Mutating an antibody against CopZ

Our target was the bacterial copper chaperone CopZ: MAVATIEVQGMTCQGCVKSVTKALQAVDGVTSTDVSLEKNQATVTYEEGKTTVSDLKLAIEDAGYDVA

The starting antibody Fv, numbered sequentially along its heavy (H:) and light (L:) chains, was: VH: QVQLLESGGKLVKPGGSLRLSCAASGFTLIDYYMIWIRQAPGKGLEWISYIRRKSGKKIYADSLMGRFTISRDNAKNSLYLQMNSLRTEDTAVYYCARHNRRVGLKGPGGPYGMHWGQGTLVTVSS VL: DIVMTQSPLSLPVTPGEPASISCRSSQSLVEEDGINMLEWYLQKPGQSPQLLIYLASKRASGVPDRFSGSGSGTDFTLKISRVEAEDAGVYYCMQFNSKSLTFGGGTKVEIK

Computed backbone of the complex, before any changes:
């Protein structure tokens, strides 16, 4: 298990948080997510080998939010 | 069967405009990053633009910002490139491409590399 | 945009000899998980580019083991341990992230 912390731009409400959470939870190998509106970040626990930090960033961007 | 079929390449005069089309079949276009790439005769590959999957956010190469516009029509499963203020250095074969990477994607062909169309030639005459 | 710089631009090689191609990026391609998002392509005359290496070091399906990729961060290398005539063409490194997709300038490998 590994943990990634990704800065997420453009989240303004809990609806944004739910969208990012759903996108990350759909990635194969993700076991937990903590999306913080206050910190503008997503903390993701995942299985190495099933996904990558690059995949997690793409998932957030496909949900409509930019990563830093 | 994944296919990308570019069309619309032709001879145009400097300062002119041209719209290229790319018809996709065998996959749903919004599930992938769709890309325009060009190659001038005897030169290397140059990225022009891509469009993000579902959100449709448009990303352009710095050198081409402002003259070219990428778009898509999801109902027609098609990608477009509008080219304005054409210059002789825009002469190239223009490729439509799909980056195979798709988050959570499994199966043959892997999540890497690209599927390319055969290209369409744009000649900006001098 | 991330600038990808390849060297050499032209590489004449005698069949059976090794070849080495360098690619340098203007920004790091390694993520915090140690994975480098870098691909190598070969474009043979009259063909679309074909994938050789992904994730900097992994061979694509059907690619012979004489091809190997290495490097991390900003400096990457493609090696061919014994060049064959079919290996002639132009080699490109490429990076793709959520903000840009850029190619190196290409390295033309010529069989002498």
């Amino acid at each position: 298990m590994a943990v990634a912390t990704i800065e997420v731009q453009g989240m303004t409400c809990q609806g944004c948080v739910k969208s990012v959470t759903k996108a990350l939870q759909a990635v194969d190998g993700v076991t937990s997510t903590d999306v913080s509106l206050e910190k503008n970040q997503a903390t993701v626990t995942y299985e190495e080998g099933k996904t990558t930090v690059s995949d997690l960033k793409l998932a957030i961007e496909d949900a409509g939010y930019d990563v830093a | 069967q994944v296919q990308l079929l570019e069309s619309g390449g032709k001879l145009v005069k400097p300062g002119g405009s041209l719209r290229l089309s790319c018809a996709a079949s065998g996959f749903t276009l919004i599930d992938y990053y769709m890309i325009w790439i060009r190659q001038a005769p005897g030169k290397g590959l140059e990225w022009i633009s891509y469009i993000r999957r579902k959100s449709g956010k448009k990303i352009y190469a710095d050198s081409l910002m402002g003259r070219f516009t990428i778009s898509r029509d999801n109902a027609k499963n098609s990608l477009y490139l509008q080219m304005n203020s054409l210059r002789t250095e825009d002469t190239a074969v223009y490729y439509c491409a799909r980056h195979n990477r798709r988050v959570g994607l499994k199966g043959p062909g892997g999540p890497y590399g690209m599927h390319w169309g055969q290209g369409t030639l744009v000649t900006v005459s001098s | 945009d991330i600038v990808m710089t390849q060297s050499p631009l032209s590489l004449p090689v005698t069949p059976g000899e090794p070849a080495s191609i360098s690619c340098r990026s203007s920004q790091s391609l390694v993520e915090e998980d140690g994975i480098n998002m870098l691909e190598w392509y070969l474009q043979k005359p009259g063909q679309s580019p074909q994938l050789l290496i992904y994730l900097a070091s992994k061979r694509a399906s059907g690619v012979p083991d004489r091809f190997s990729g290495s490097g991390s961060g900003t400096d990457f290398t493609l090696k061919i341990s014994r060049v064959e005539a079919e290996d002639a063409g132009v080699y490109y490194c490429m990076q793709f992230n959520s903000k840009s997709l850029t190619f190196g300038g290409g390295t033309k490998v010529e069989i002498k």

Nothing was measured in a lab; the structures were modelled, and every effect was judged from the predicted interface.

We began with two mutations, H:tyrosine 33 to serine and H:arginine 101 to phenylalanine. Target residues go without a prefix. In CDR-H1, H:Tyr33 grazed Leu58 and Asp62; in CDR-H3, H:Arg101 hydrogen-bonded to Ser54, formed a salt bridge with Asp55 and rested against Leu58. Adding both was predicted to weaken binding. The pose shifted, the serine held no lasting contact, and the phenylalanine kept only Leu58. Either could have been responsible.

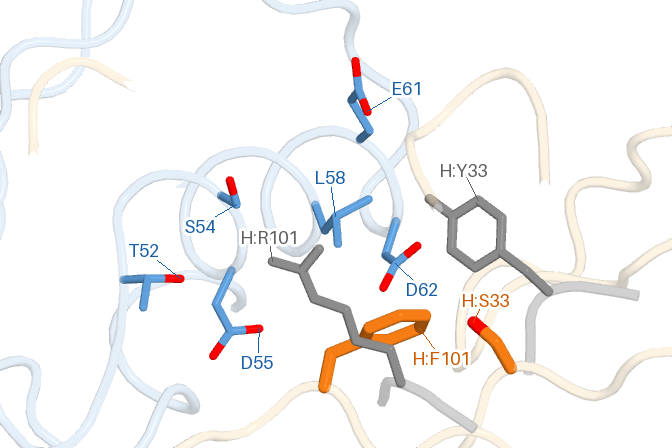
H:Ser33 and H:Phe101 near Ser54, Asp55 and Leu58, with old side chains gray, new ones orange and target residues blue. These views use one predicted model apiece and draw its polar contacts as dashes; only those that persist from model to model count as bonds in the text.

Next came H:arginine 101 to isoleucine alone. Following this mutation, the modelled antibody bound about as strongly as before. Isoleucine only brushed Asp55 and Leu58, so the arginine's polar bonds seemed dispensable. We stayed with the starting design.

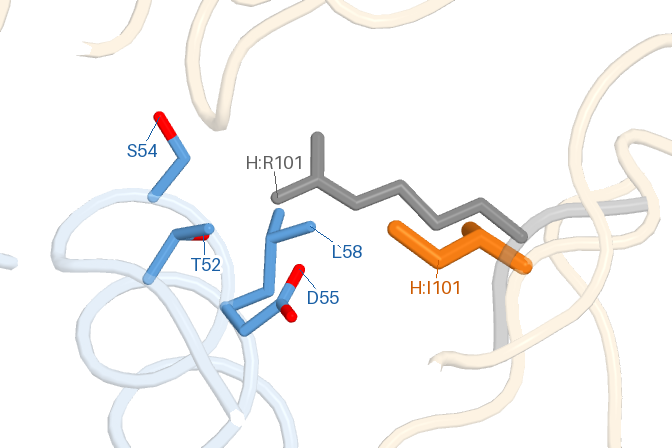
H:arginine 101 to isoleucine, beside Asp55 and Leu58.

Then we combined H:arginine 52 to leucine with L:aspartate 33 to glycine. The arginine, in CDR-H2, paired with Glu61; the aspartate, in CDR-L1, hydrogen-bonded to the Val53 backbone. On this prediction, binding weakened. Leucine touched Glu61 without a charge to offer, and glycine lost hold of the target. New contacts elsewhere apparently could not compensate.

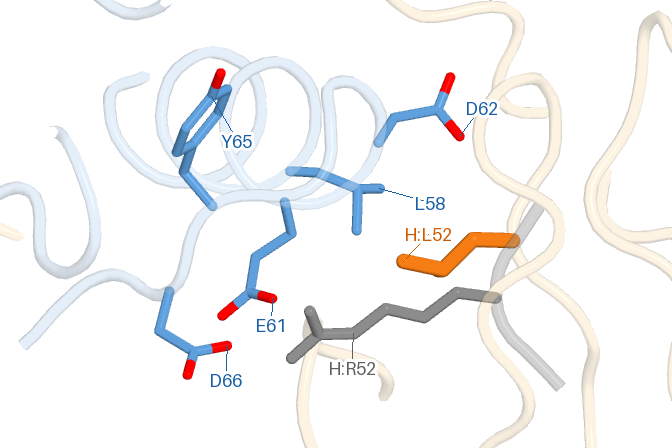
H:arginine 52 to leucine, near Glu61 and Asp66.

Returning to the residue beside Asp55, we took H:arginine 101 to leucine, along with L:methionine 37 to phenylalanine, where methionine lay against Ser54. Binding afterward was tentatively predicted to improve, and this became the current lead. Leucine made only glancing contacts, phenylalanine stayed on Ser54, and in a shifted pose H:Tyr33 hydrogen-bonded to Glu61. The ring may have fitted better, but neither mutation was tested alone.

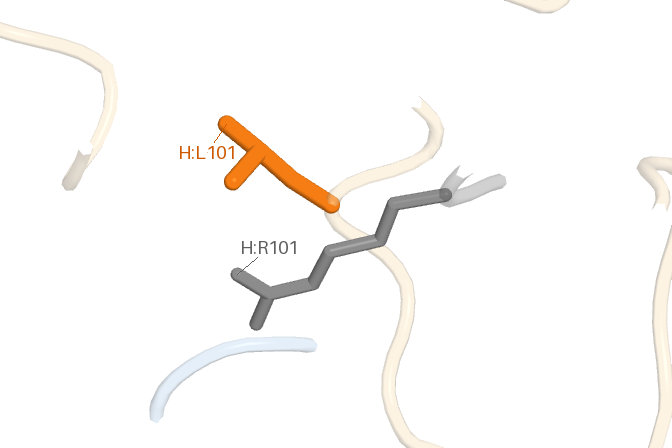
H:arginine 101 to leucine, with the old binder overlaid on the new pose.

In CDR-L3 we tried L:lysine 99 to leucine. The lysine now lay against the target's last residue, Ala68. The predicted effect was that binding got far weaker. The model could no longer place the antibody reliably. Positive charge may have mattered near this acidic surface, though that one contact hardly explained the drop.

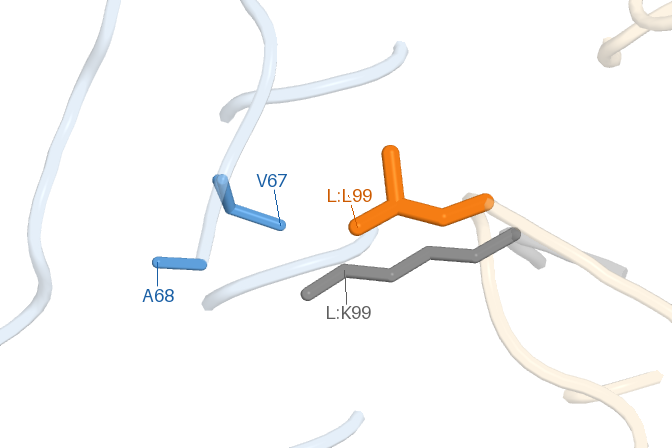
L:lysine 99 to leucine, near Val67 and Ala68.

The following variant joined L:lysine 99 to arginine with H:lysine 57 to glutamate, at a residue salt-bridged to Asp66. Adding these was expected to weaken binding greatly. No dependable pose emerged. Glutamate facing Asp66 would plausibly be repelled, but the arginine could not be cleared of blame.

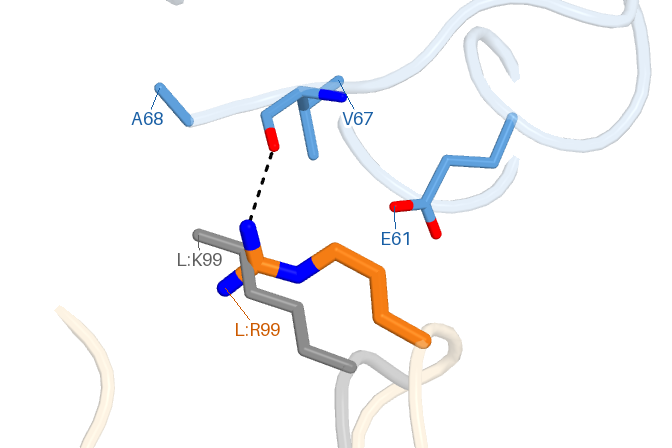
L:lysine 99 to arginine, near Glu61, Val67 and Ala68.

In CDR-H2, we changed H:arginine 53 to tryptophan and H:serine 55 to lysine. The arginine paired with Asp62, while the serine skimmed Glu61, Asp62 and Gly64. Following these mutations, predicted binding was weaker. Both newcomers merely grazed Asp62, so the lost salt bridge was one plausible cause.

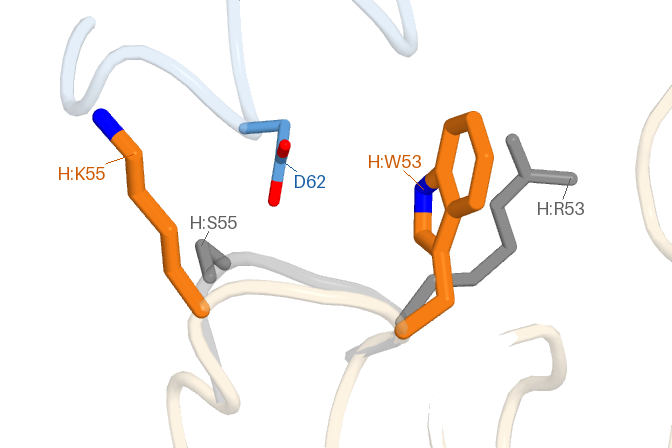
H:arginine 53 to tryptophan and H:serine 55 to lysine, overlaid near Asp62.

We then paired H:arginine 52 to serine with L:serine 98 to aspartate. The arginine by now bridged both Glu61 and Asp66, and the serine hydrogen-bonded to Glu61. On this prediction, binding became much weaker. The complex had no trustworthy arrangement, perhaps because we had both removed a positive charge and added a negative one beside Glu61.

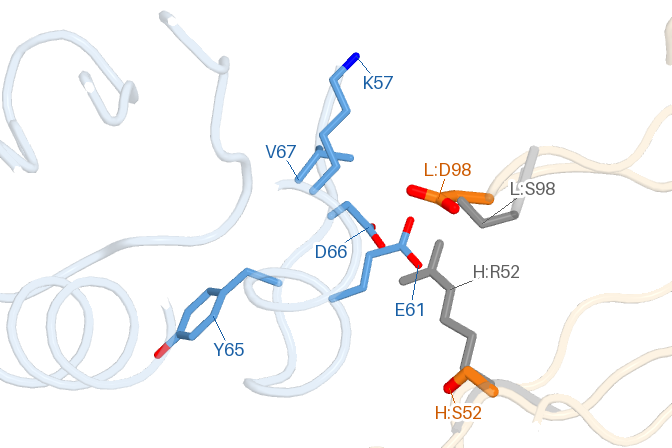
H:arginine 52 to serine and L:serine 98 to aspartate, overlaid near Glu61 and Asp66.

Next was L:glutamate 31 to aspartate. The glutamate touched Val53 and formed a salt bridge with the target's Lys57. Predicted binding afterward was reduced, tentatively. Aspartate only brushed Ser54, and L:Glu32 took over the bridge. The charge was the same, but one carbon less probably left it short of reach.

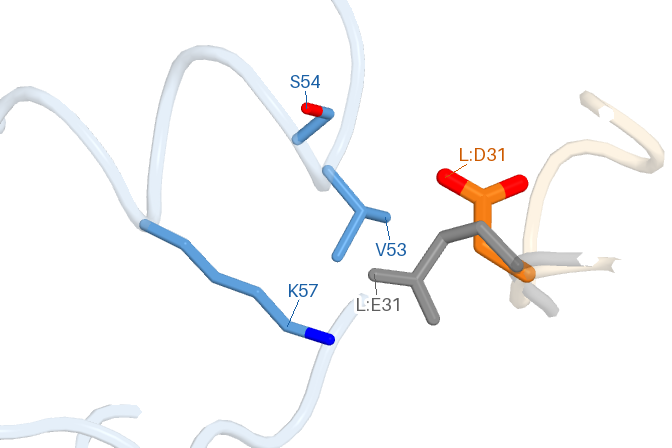
L:glutamate 31 to aspartate, near Val53, Ser54 and Lys57.

With H:valine 103 to isoleucine, we altered a residue that sat against Thr52 and hydrogen-bonded to Asp55 through its backbone. The expected effect was that binding got weaker. The hydrogen bond survived but the Thr52 contact did not, suggesting that the longer side chain fitted poorly.

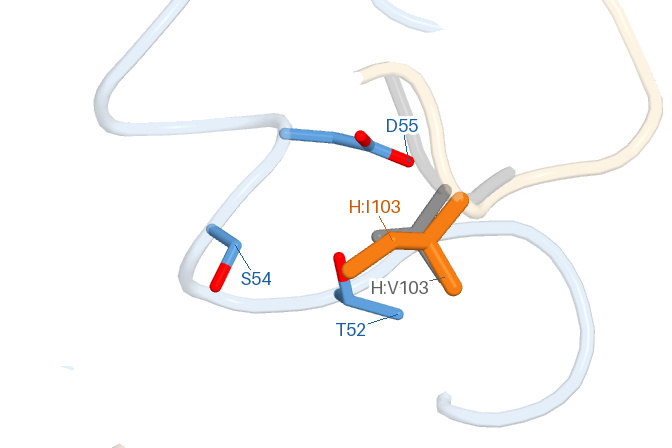
H:valine 103 to isoleucine, near Thr52 and Asp55.

Back at the ring resting on Ser54, we made L:phenylalanine 37 to tyrosine. Adding this mutation was predicted to weaken binding sharply. The model found no convincing pose. The extra hydroxyl may have lacked room, or been buried without a partner.

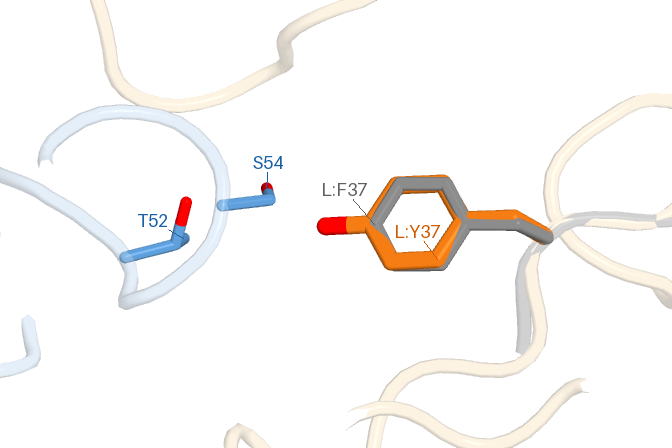
L:phenylalanine 37 to tyrosine, overlaid on the earlier pose near Thr52 and Ser54.

Then came H:serine 55 to leucine, near Asp62, with L:aspartate 33 to arginine, at the hydrogen bond to Val53. Following both, the modelled antibody bound more weakly. Leucine reached Ala63, and arginine paired with Glu48 instead of holding Val53. Arginine cannot accept a backbone hydrogen bond as aspartate can, which may have contributed.

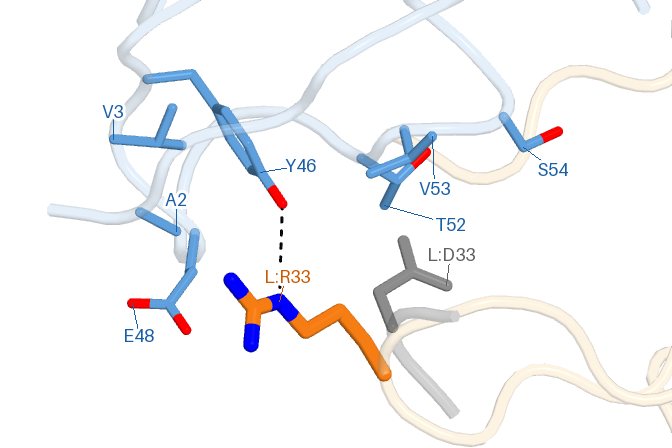
L:aspartate 33 to arginine, near Glu48 and Val53.

Nearby, we tried L:isoleucine 35 to tyrosine, where isoleucine leaned on Thr52. On this prediction, binding strengthened, and the variant became the current lead. Tyrosine kept the same partner, while contacts from H:Arg102 to Leu58 and L:Lys99 to Ala68 disappeared. The contacts did not explain the gain, though a broad ring might cover Thr52 better.

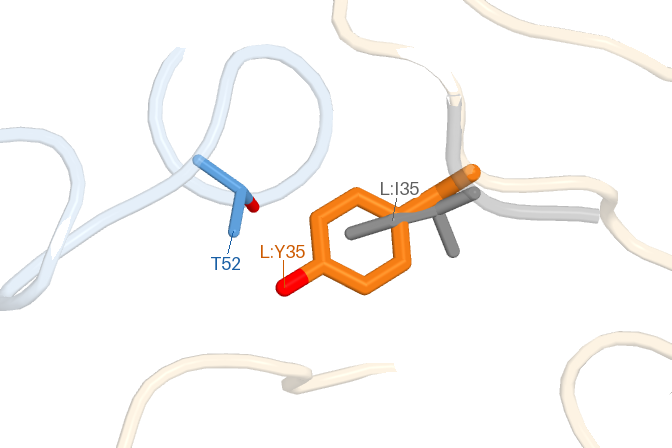
L:isoleucine 35 to tyrosine, beside Thr52.

We next changed H:serine 55 to alanine, at its light contact with Glu61, Asp62 and Gly64. Computed binding afterward was tentatively reduced. That came despite a new backbone hydrogen bond with Asp62, so an added contact was no guarantee.

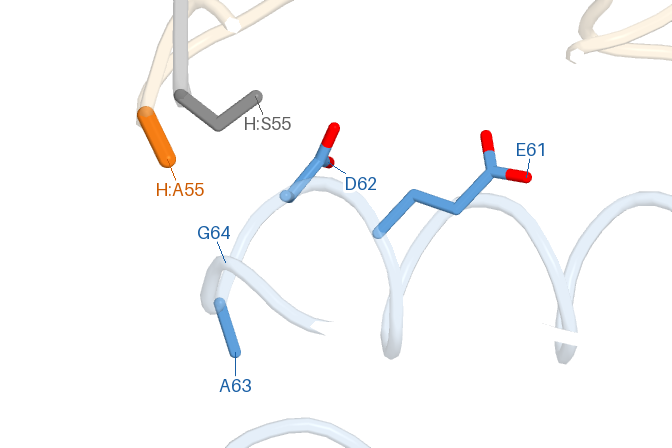
H:serine 55 to alanine, near Asp62 and Gly64.

At the same spot, we tried H:serine 55 to histidine. The predicted effect was that binding weakened. Histidine settled against Gly64. Since every replacement here, alone or paired, had fared worse, a small polar residue may have suited this loop best.

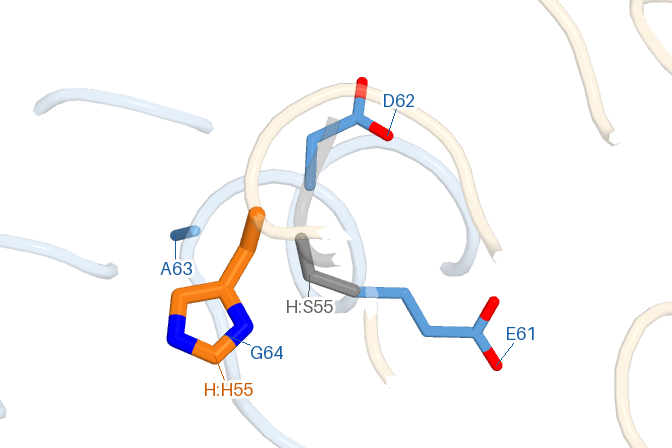
H:serine 55 to histidine, near Asp62 and Gly64.

Then we took L:serine 98 to arginine. By now the serine only skimmed Glu61 and Val67. Adding this mutation was expected to tighten binding, giving us a new current lead. Arginine formed a salt bridge with Glu61, lay along Lys57, and hydrogen-bonded to both the side chain and backbone of Ser54. Its length and charged tip probably let it span these helical residues.

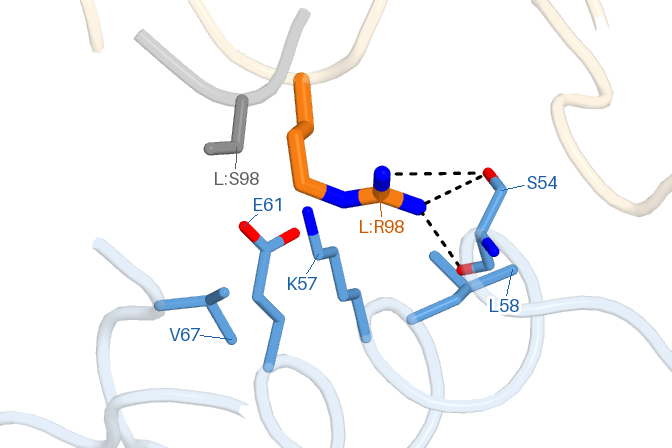
L:serine 98 to arginine, near Ser54, Lys57 and Glu61.

From there, L:arginine 98 to alanine shortened the side chain contacting those three residues. Following this mutation, predicted binding was weaker. Alanine scarcely reached Glu61, supporting the idea that the arginine's contacts mattered.

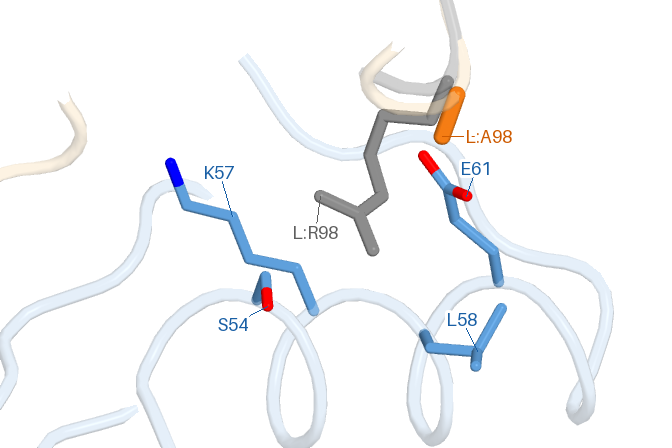
L:arginine 98 to alanine, near Ser54, Lys57 and Glu61.

We also tried H:lysine 54 to arginine, where lysine lay against Asp62. On this prediction, binding was about the same. Arginine made the same contact, so either long, positive side chain seemed acceptable, and the current lead kept lysine.

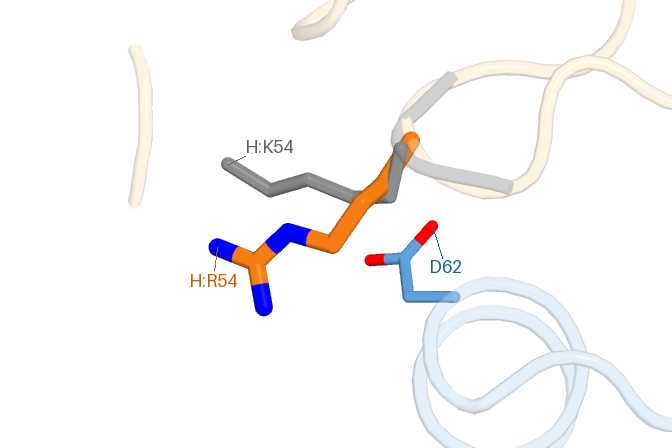
H:lysine 54 to arginine, beside Asp62.

The best design carried H:Leu101, L:Tyr35, L:Phe37 and L:Arg98. Its interface was confidently modelled, and it was predicted to bind far better than the start: VH: QVQLLESGGKLVKPGGSLRLSCAASGFTLIDYYMIWIRQAPGKGLEWISYIRRKSGKKIYADSLMGRFTISRDNAKNSLYLQMNSLRTEDTAVYYCARHNLRVGLKGPGGPYGMHWGQGTLVTVSS VL: DIVMTQSPLSLPVTPGEPASISCRSSQSLVEEDGYNFLEWYLQKPGQSPQLLIYLASKRASGVPDRFSGSGSGTDFTLKISRVEAEDAGVYYCMQFNRKSLTFGGGTKVEIK

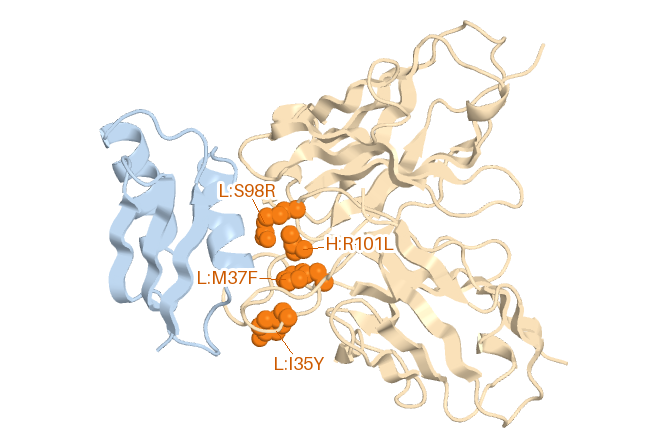
The whole complex, with CopZ pale blue, the antibody pale orange and mutated side chains as orange spheres.

So what did this target want? The predictions favored positive side chains facing its acidic patch: H:Arg52 on Glu61 and Asp66, H:Arg53 on Asp62, H:Lys57 on Asp66, and L:Arg98 reaching from Glu61 to Ser54. The evidence was clearest for L:Arg98, since the others were changed only in pairs. Beside that patch, they favored a long acid at L:31 for Lys57, a hydrogen-bond acceptor at L:33 for the Val53 backbone, and aromatic rings at L:35 and L:37 over Thr52 and Ser54. H:Tyr33 added a hydrogen bond to Glu61, while H:101 needed no charge.

The predictions argued against putting acids near Glu61 or Asp66, shortening L:Glu31, enlarging H:Val103, adding a hydroxyl to L:Phe37, and replacing H:Ser55 or L:Lys99. Matching charge appeared to help, but so did fit, down to a single carbon or oxygen.